# Mutations in a minibinder against an HsdR N-terminal domain protein

The target was a type I restriction enzyme HsdR N-terminal domain-containing protein from Chlamydiia, or possibly one domain of it.

Target sequence: MASSPQNKKIYDSIRKKWVIATPEELVRQKILNLLTHELGYPSHAIAIEKKLSELPHLQKGEVPLRRLDILCYETETFRPLLLIECKGIPLQEKMLAQVMGYNAFIKAPLICLANDGEFLLGWEDPKRVMTLDRLPSYRELCNETSGMGETRIS

Starting minibinder, 66 residues: MTLLFRNKEENGRPFVEVIVFLNGKFIRVDVYPDPRIEIHIDPNADATEEEKEEIRRTLREVMERQ

Co-folded model of the target and the binder:
């Protein structure tokens, strides 16, 4: 099965297109599969490889000219939940400054920096840390990061 | 304060590497959960004693919830 990564494509069911299976893309697809099939993140609320200026929760204004990897939203409020940056190389601490710099604009409560073998989870509020060694489920993250007193459908 | 977590292992001994972002600085902290929570702040960290105490207090609370 080892072939030139530049010639191999895999289908991305969220973006509905074929993508080149680079090392970074393989990490992205593994994480997308985990998010949607095991952790309950709604696929229609996941932004993939979007410019920051294209994000619905950011105002027209000064944002970096940068493309994010994965950003998960809460479906009802369209608030950001989880920003994930995928790397095809070993993780380095200097990558954190970049991701945190982007998150200063995006304002997701949880960030993740991941490669093929490991990930680093960044909680923006220490009082809301719920997991250290796994990504939380969609429901867990929505409940932990929402305020009390929200209207309920009964 | 932002807390970034990564599980690590050294010589078969697991620990949690925590990178703390506080007051514009990244401070590395190694946390050993067993048999008692031990919090080892990088001795060369550019952190005041007040910042170090806040880090210890915060991480102890986080780890006790786990």
């Amino acid at each position: 099965m080892a072939s030139s990564p530049q010639n191999k494509k895999i289908y991305d069911s969220i973006r509905k297109k074929w993508v080149i299976a680079t090392p970074e893309e393989l990490v992205r697809q593994k994480i997308l599969n985990l998010l949607t099939h095991e952790l309950g993140y709604p696929s229609h609320a996941i932004a993939i490889e979007k410019k920051l200026s294209e994000l619905p929760h950011l105002q027209k204004g000064e944002v970096p000219l940068r493309r994010l990897d994965i950003l998960c939203y809460e479906t009802e409020t369209f608030r950001p939940l989880l920003l994930i940056e995928c790397k095809g190389i070993p993780l380095q601490e200097k990558m954190l400054a970049q991701v945190m710099g982007y998150n200063a604009f995006i304002k997701a409560p949880l960030i993740c920096l991941a490669n093929d073998g490991e990930f680093l989870l960044g909680w923006e509020d220490p009082k809301r840390v719920m997991t250290l060694d796994r990504l939380p489920s969609y429901r867990e993250l929505c409940n932990e990061t929402s305020g009390m007193g929200e209207t309920r459908i009964s | 304060m932002t807390l970034l977590f990564r599980n690590k292992e050294e010589n078969g001994r697991p620990f949690v590497e925590v990178i703390v972002f506080l007051n514009g600085k990244f401070i590395r902290v190694d946390v050993y959960p067993d048999p008692r929570i031990e919090i080892h702040i990088d001795p060369n960290a550019d952190a005041t004693e007040e910042e170090k105490e806040e880090i210890r207090r915060t991480l102890r609370e986080v780890m006790e919830r786990q």

The site centered on a target strand running from F119 to W123. The binder's first strand paired with it through backbone hydrogen bonds, from binder L3 to target W123 and from binder F5 to target L121. The binder's second and third strands covered the helical target residues L96 and M100, while its helix lay against a target loop bearing P126, V129 and L132.

Every structure and binding effect described here was computed rather than measured. Each trial was compared with the parent sequence, the best design up to that point, and only improvements were carried forward.

## Trial 1: T2V

The predicted effect of T2V on binding was unfavorable. Binder T2, in the first strand, lay against target M100 and E124 and hydrogen-bonded to the glutamate. Valine, similar in shape but without a hydroxyl, kept the packing and lost the bond, which probably accounted for the decline.

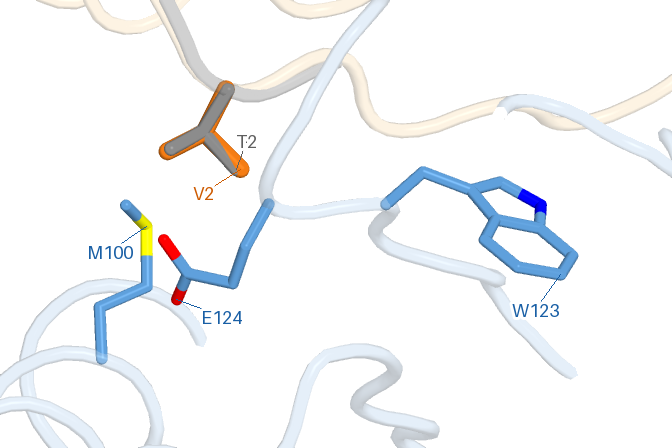
T2V beside target M100, W123 and E124, with the old side chain in gray, the new one in orange and target residues in blue. Here and below, any dashes link polar atoms that lie close in one sampled model; the discussion ignores those that don't recur across predictions.

## Trial 2: M1K

Modelled against the target, M1K was a large regression from the parent sequence. The binder's N-terminal residue rested on target P126 as either methionine or lysine, and binder T2 gained a contact with target G122. A charged side chain may be a poorer partner for the nonpolar proline ring, but the contacts did not explain so large a loss.

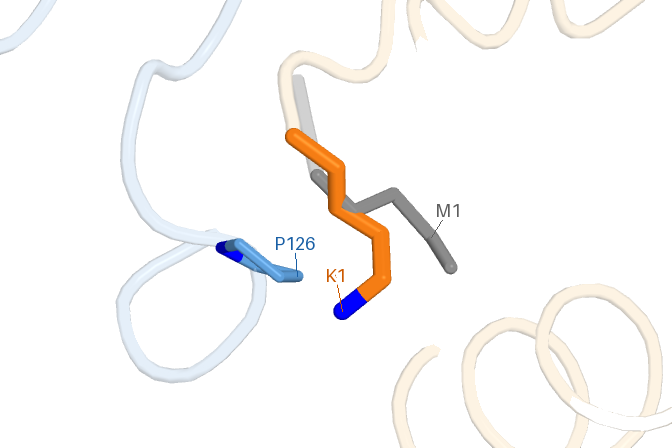
M1K beside target P126.

## Trial 3: R6K/N7Q

Under R6K/N7Q, interaction with the target was predicted to be favored, and this variant became the parent sequence. Both mutations lay in the first strand. Lysine preserved the arginine's salt bridge to target E118 and its contact with L120. Binder N7 had only grazed target D133, whereas the longer glutamine settled against it and hydrogen-bonded to the backbone of target L132. The extra reach was a plausible cause, although this trial alone could not separate the mutations.

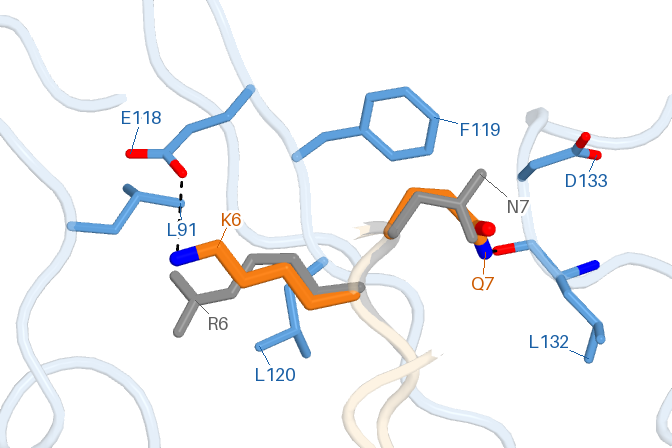
R6K/N7Q with target E118, L120, L132 and D133.

## Trial 4: F5L/I19P

The computed effect of F5L/I19P on binding was strongly unfavorable. Besides pairing with the target strand, binder F5 had fitted against target W123, V129 and L132, while I19, in the binder's second strand, had touched target L96. The variant could not be placed reliably on the target. Leucine offers less surface than phenylalanine, and proline tends to disrupt a sheet, so either mutation or both could have been responsible.

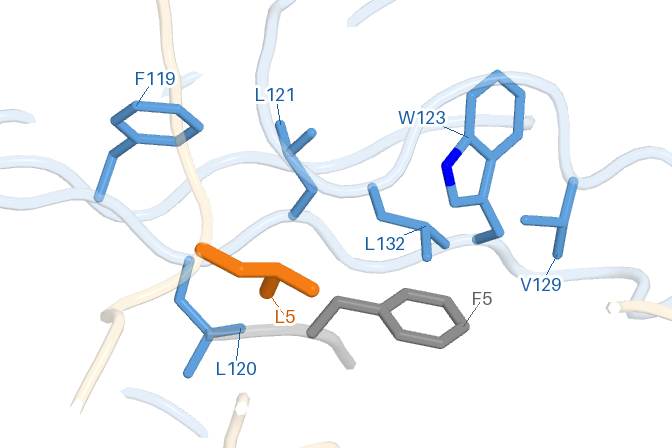
F5L laid onto the parent's pose, with target L121, W123, V129 and L132.

## Trial 5: M63S

M63S was a predicted step back from the parent sequence. Methionine had extended from the binder's helix to target L132, but serine made no consistent contact with the target. The short, polar side chain probably left part of that leucine uncovered.

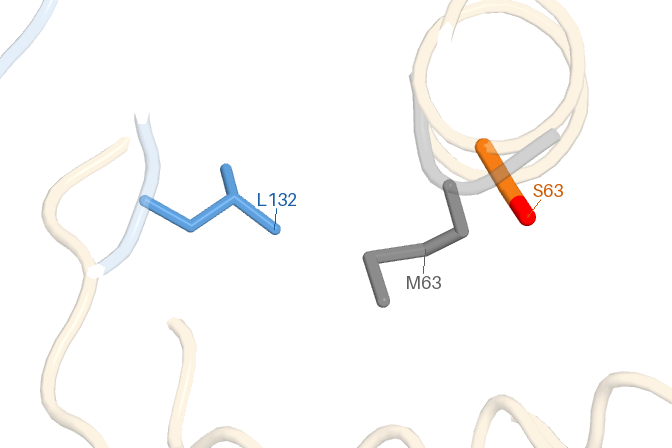
M63S near target L132.

## Trial 6: F21R

With F21R, predicted interaction with the target was essentially unaffected, and the mutation was not retained. Phenylalanine and arginine both reached target M100 from the binder's second strand. The aliphatic stem of arginine may have stood in for the ring, suggesting that this contact did not require an aromatic residue.

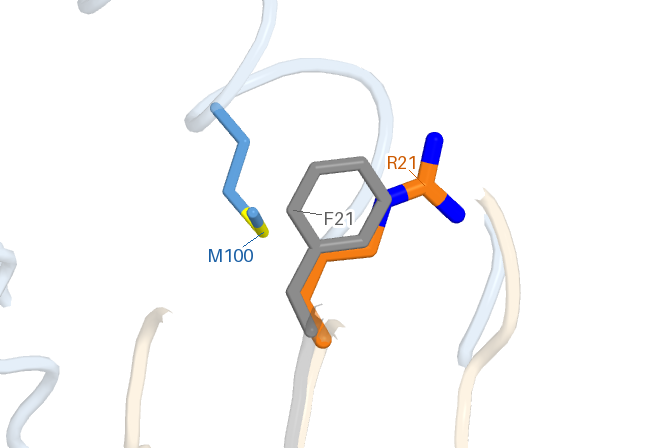
F21R beside target M100.

## Trial 7: Q66Y

Q66Y had an unfavorable effect on predicted binding. The binder's C-terminal glutamine had touched target L132. Tyrosine kept that contact, spread onto target M130 and T131, and hydrogen-bonded to D133. These additions did not explain the decline, and they showed that a broader interface need not be predicted to bind better.

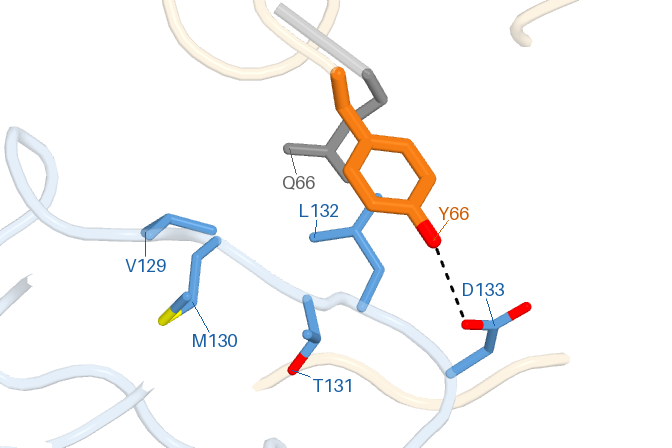
Q66Y along the target loop from V129 to D133.

## Trial 8: R65F

In modelled binding, R65F fell far behind the parent sequence. Binder R65, at the end of the helix, had hydrogen-bonded to the target backbone at P126 and V129. Phenylalanine cannot donate such bonds from its side chain and found no lasting contact in their place. The helix had probably lost a polar anchor to the target loop.

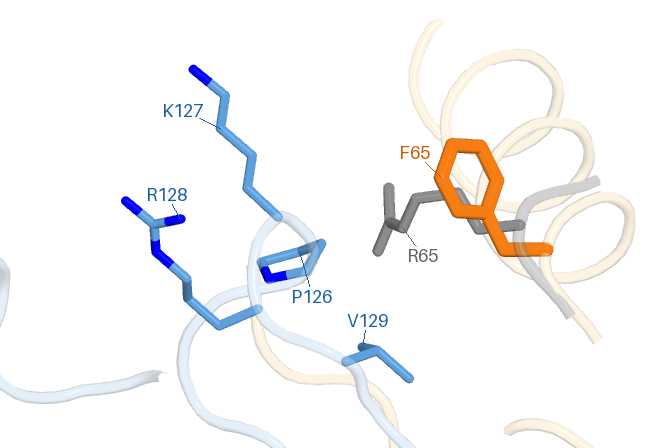
R65F with target P126, K127, R128 and V129.

## Trial 9: T2R

Under T2R, interaction with the target was predicted to be strongly disfavored. Arginine still touched target M100 and replaced the threonine's hydrogen bond to E124 with a salt bridge. Farther along the strand, however, binder Q7 lost its bond to the backbone of target L132. The bulkier residue may have shifted the strand. Together with T2V, this suggested that the position needed compactness as well as hydrogen bonding.

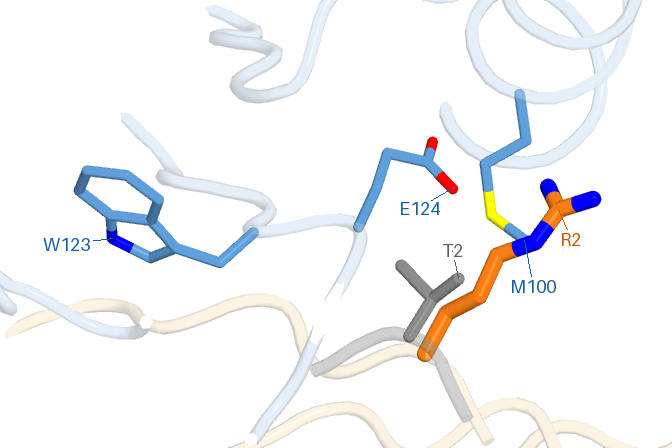
T2R with target M100, W123 and E124.

## Trial 10: K6R

The predicted effect of K6R on binding was favorable, and the variant became the parent sequence. Both residues formed a salt bridge with target E118 and lay against L120, so the contacts did not distinguish them, though arginine's broad guanidinium group may engage a carboxylate better. This reversion left N7Q as the only difference from the starting design, which identified it as the useful mutation in trial 3.

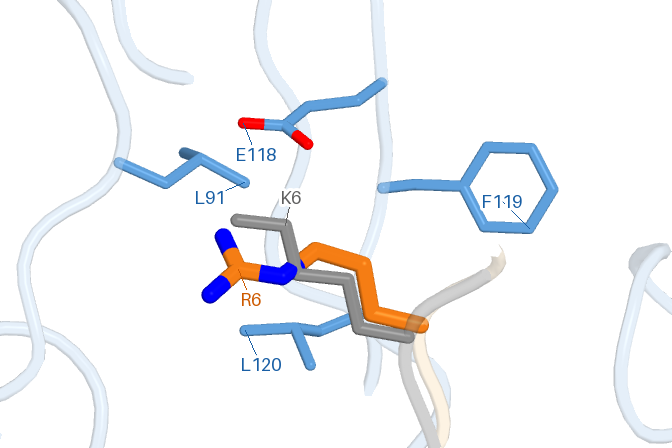
K6R with target L91, E118, F119 and L120.

## Trial 11: Q7K/V62E

Modelled against the target, Q7K/V62E was a severe regression from the parent sequence. Binder Q7 had engaged target L132 and D133, and V62, in the binder's helix, had rested on target V129. No dependable bound arrangement emerged for the variant. Placing a carboxylate against the nonpolar valine was a likely cost, but its effect could not be separated from that of replacing the glutamine.

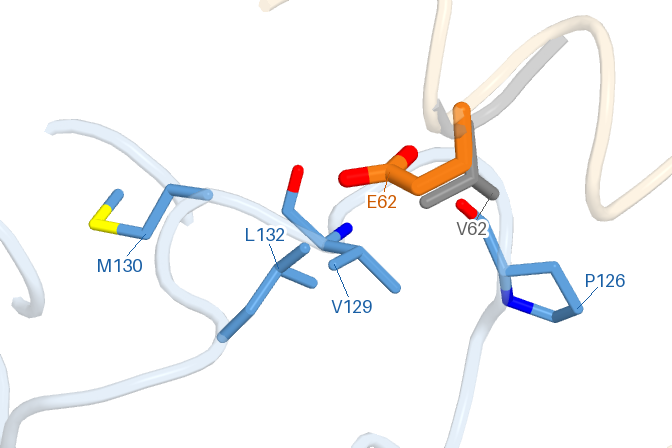
V62E laid onto the parent's pose, with target P126, V129, M130 and L132.

## Trial 12: L4I

With L4I, computed interaction with the target was favored, and the mutation was carried forward. Isoleucine retained the leucine's contacts with target L120 and G122 and also reached L96, which binder F26 no longer touched. Binder R65 regained its hydrogen bond to the backbone of target V129, absent from the immediate parent's model. Beta-branched residues suit strands, so isoleucine may have steadied the first strand while fitting the nonpolar surface more closely.

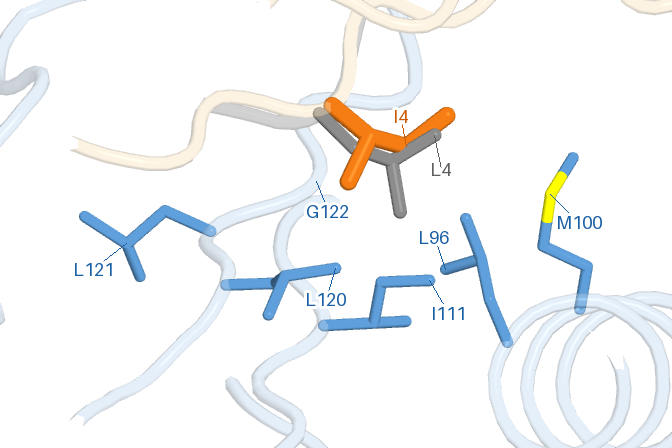
L4I with target L96, M100, L120 and G122.

## Trial 13: T2H/Q7R

The effect of T2H/Q7R on predicted binding was strongly unfavorable. Histidine remained against target M100 and E124 but lacked the threonine's hydrogen bond. Arginine formed a salt bridge with target D133 but gave up the bond to the L132 backbone. Losing hydrogen bonds at both ends of the first strand probably outweighed the new charge pair, although each mutation's share was unknown.

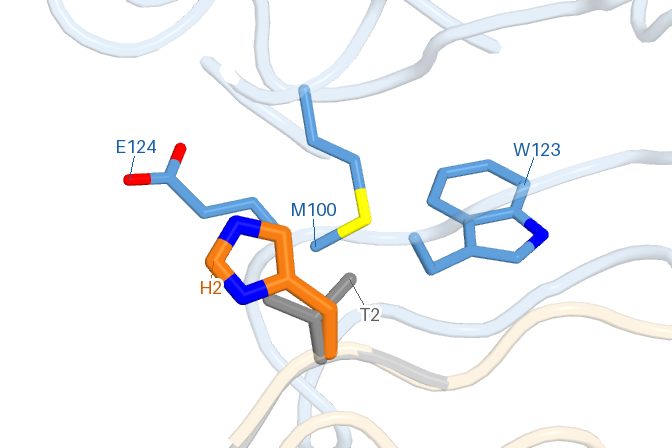
T2H with target M100, W123 and E124.

## Trial 14: I4M/R28Q

I4M/R28Q was a predicted regression from the parent sequence. Methionine kept contact with target L96 and G122 but exchanged L120 for M100, and binder F26 returned to target L96. Binder position 28, in the third strand, made no persistent target contact before or after. A poorer fit of the flexible methionine was the simpler explanation, but an indirect effect of R28Q remained possible.

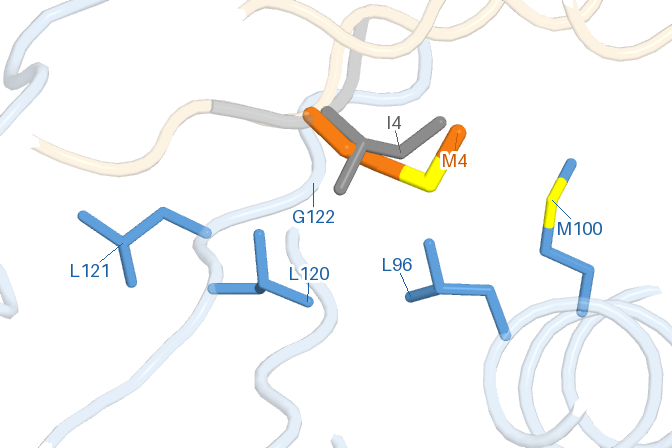
I4M with target L96, M100, L120 and G122.

## Trial 15: F5P/R28W

Under F5P/R28W, interaction with the target was predicted to be strongly disfavored, and the binder's placement became uncertain. Proline removed both the ring that had met target W123, V129 and L132 and the backbone NH available for pairing with L121. Binder R28 had not been a regular part of the interface, making F5P the likelier cause, though it was not tested alone.

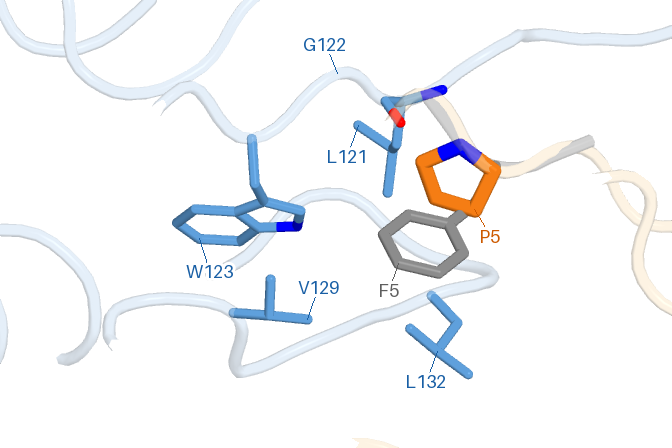
F5P laid onto the parent's pose, with target L121, W123, V129 and L132.

## Trial 16: Q7M

The computed effect of Q7M on binding was roughly neutral, and glutamine was kept. Methionine lost the hydrogen bond to the target backbone but lay against both L132 and D133. Added packing may have compensated, suggesting that reach beyond that of the original asparagine mattered more than the particular bond.

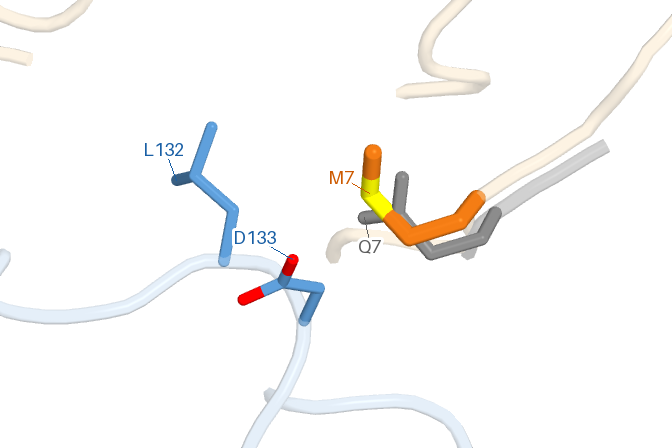
Q7M beside target L132 and D133.

## Trial 17: L3E

Modelled against the target, L3E was a large regression from the parent sequence. Binder L3 had paired with the backbone of target W123 and leaned on P126, whereas the variant yielded no trustworthy complex. Glutamate can form the same backbone bonds, so the likely cause was its charged side chain in a nonpolar setting.

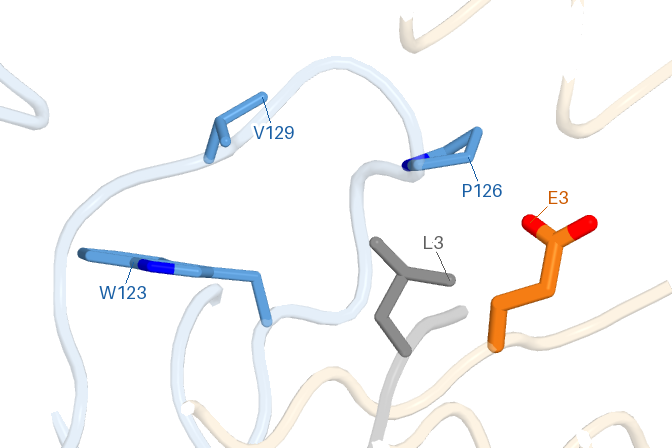
L3E with target W123, P126 and V129.

## The final design and the target's preferences

The best design came from trial 12 and carried L4I/N7Q relative to the start. Its predicted binding was far better than that of the starting design, and its interface was modelled with confidence.

Final sequence: MTLIFRQKEENGRPFVEVIVFLNGKFIRVDVYPDPRIEIHIDPNADATEEEKEEIRRTLREVMERQ

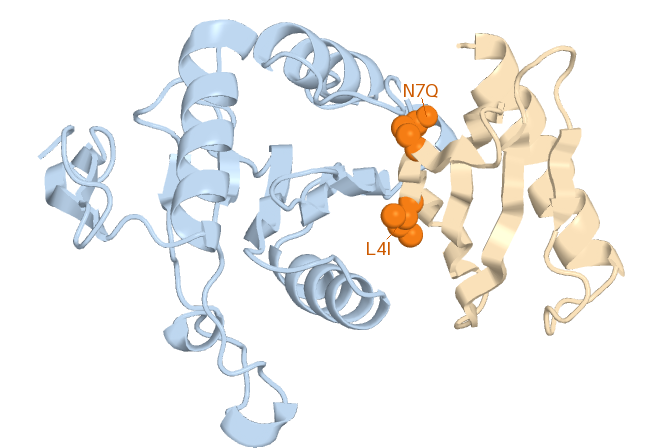
The final complex, with the target in pale blue, the binder in pale orange and the side chains introduced by L4I/N7Q as orange spheres.

The predictions favored a binder whose first strand paired with target L121 and W123 and carried nonpolar side chains at its center. Binder L3 covered target P126, beta-branched I4 spanned L96, L120 and G122, and aromatic F5 met W123, V129 and L132. Around this center, they favored a compact hydrogen-bonding threonine at position 2 for target E124, arginine over lysine at position 6 for E118, and a long, uncharged glutamine or methionine at position 7 for L132 and D133.

Along the target loop, the preferred binder kept nonpolar M1, V62 and M63 against target P126, V129 and L132, respectively, with binder R65 bonding to the backbone. Position 21 was more permissive, accepting phenylalanine or arginine against target M100.

The predictions argued against lysine at position 1, valine or arginine at 2, glutamate at 3, serine at 63, and the aromatic replacements tried at 65 and 66. Proline in the strands and a charge at position 62 also appeared best avoided, although that evidence came only from paired mutations. Added contacts or salt bridges did not by themselves ensure better predicted binding, and the gains came from conservative changes in side-chain length and shape.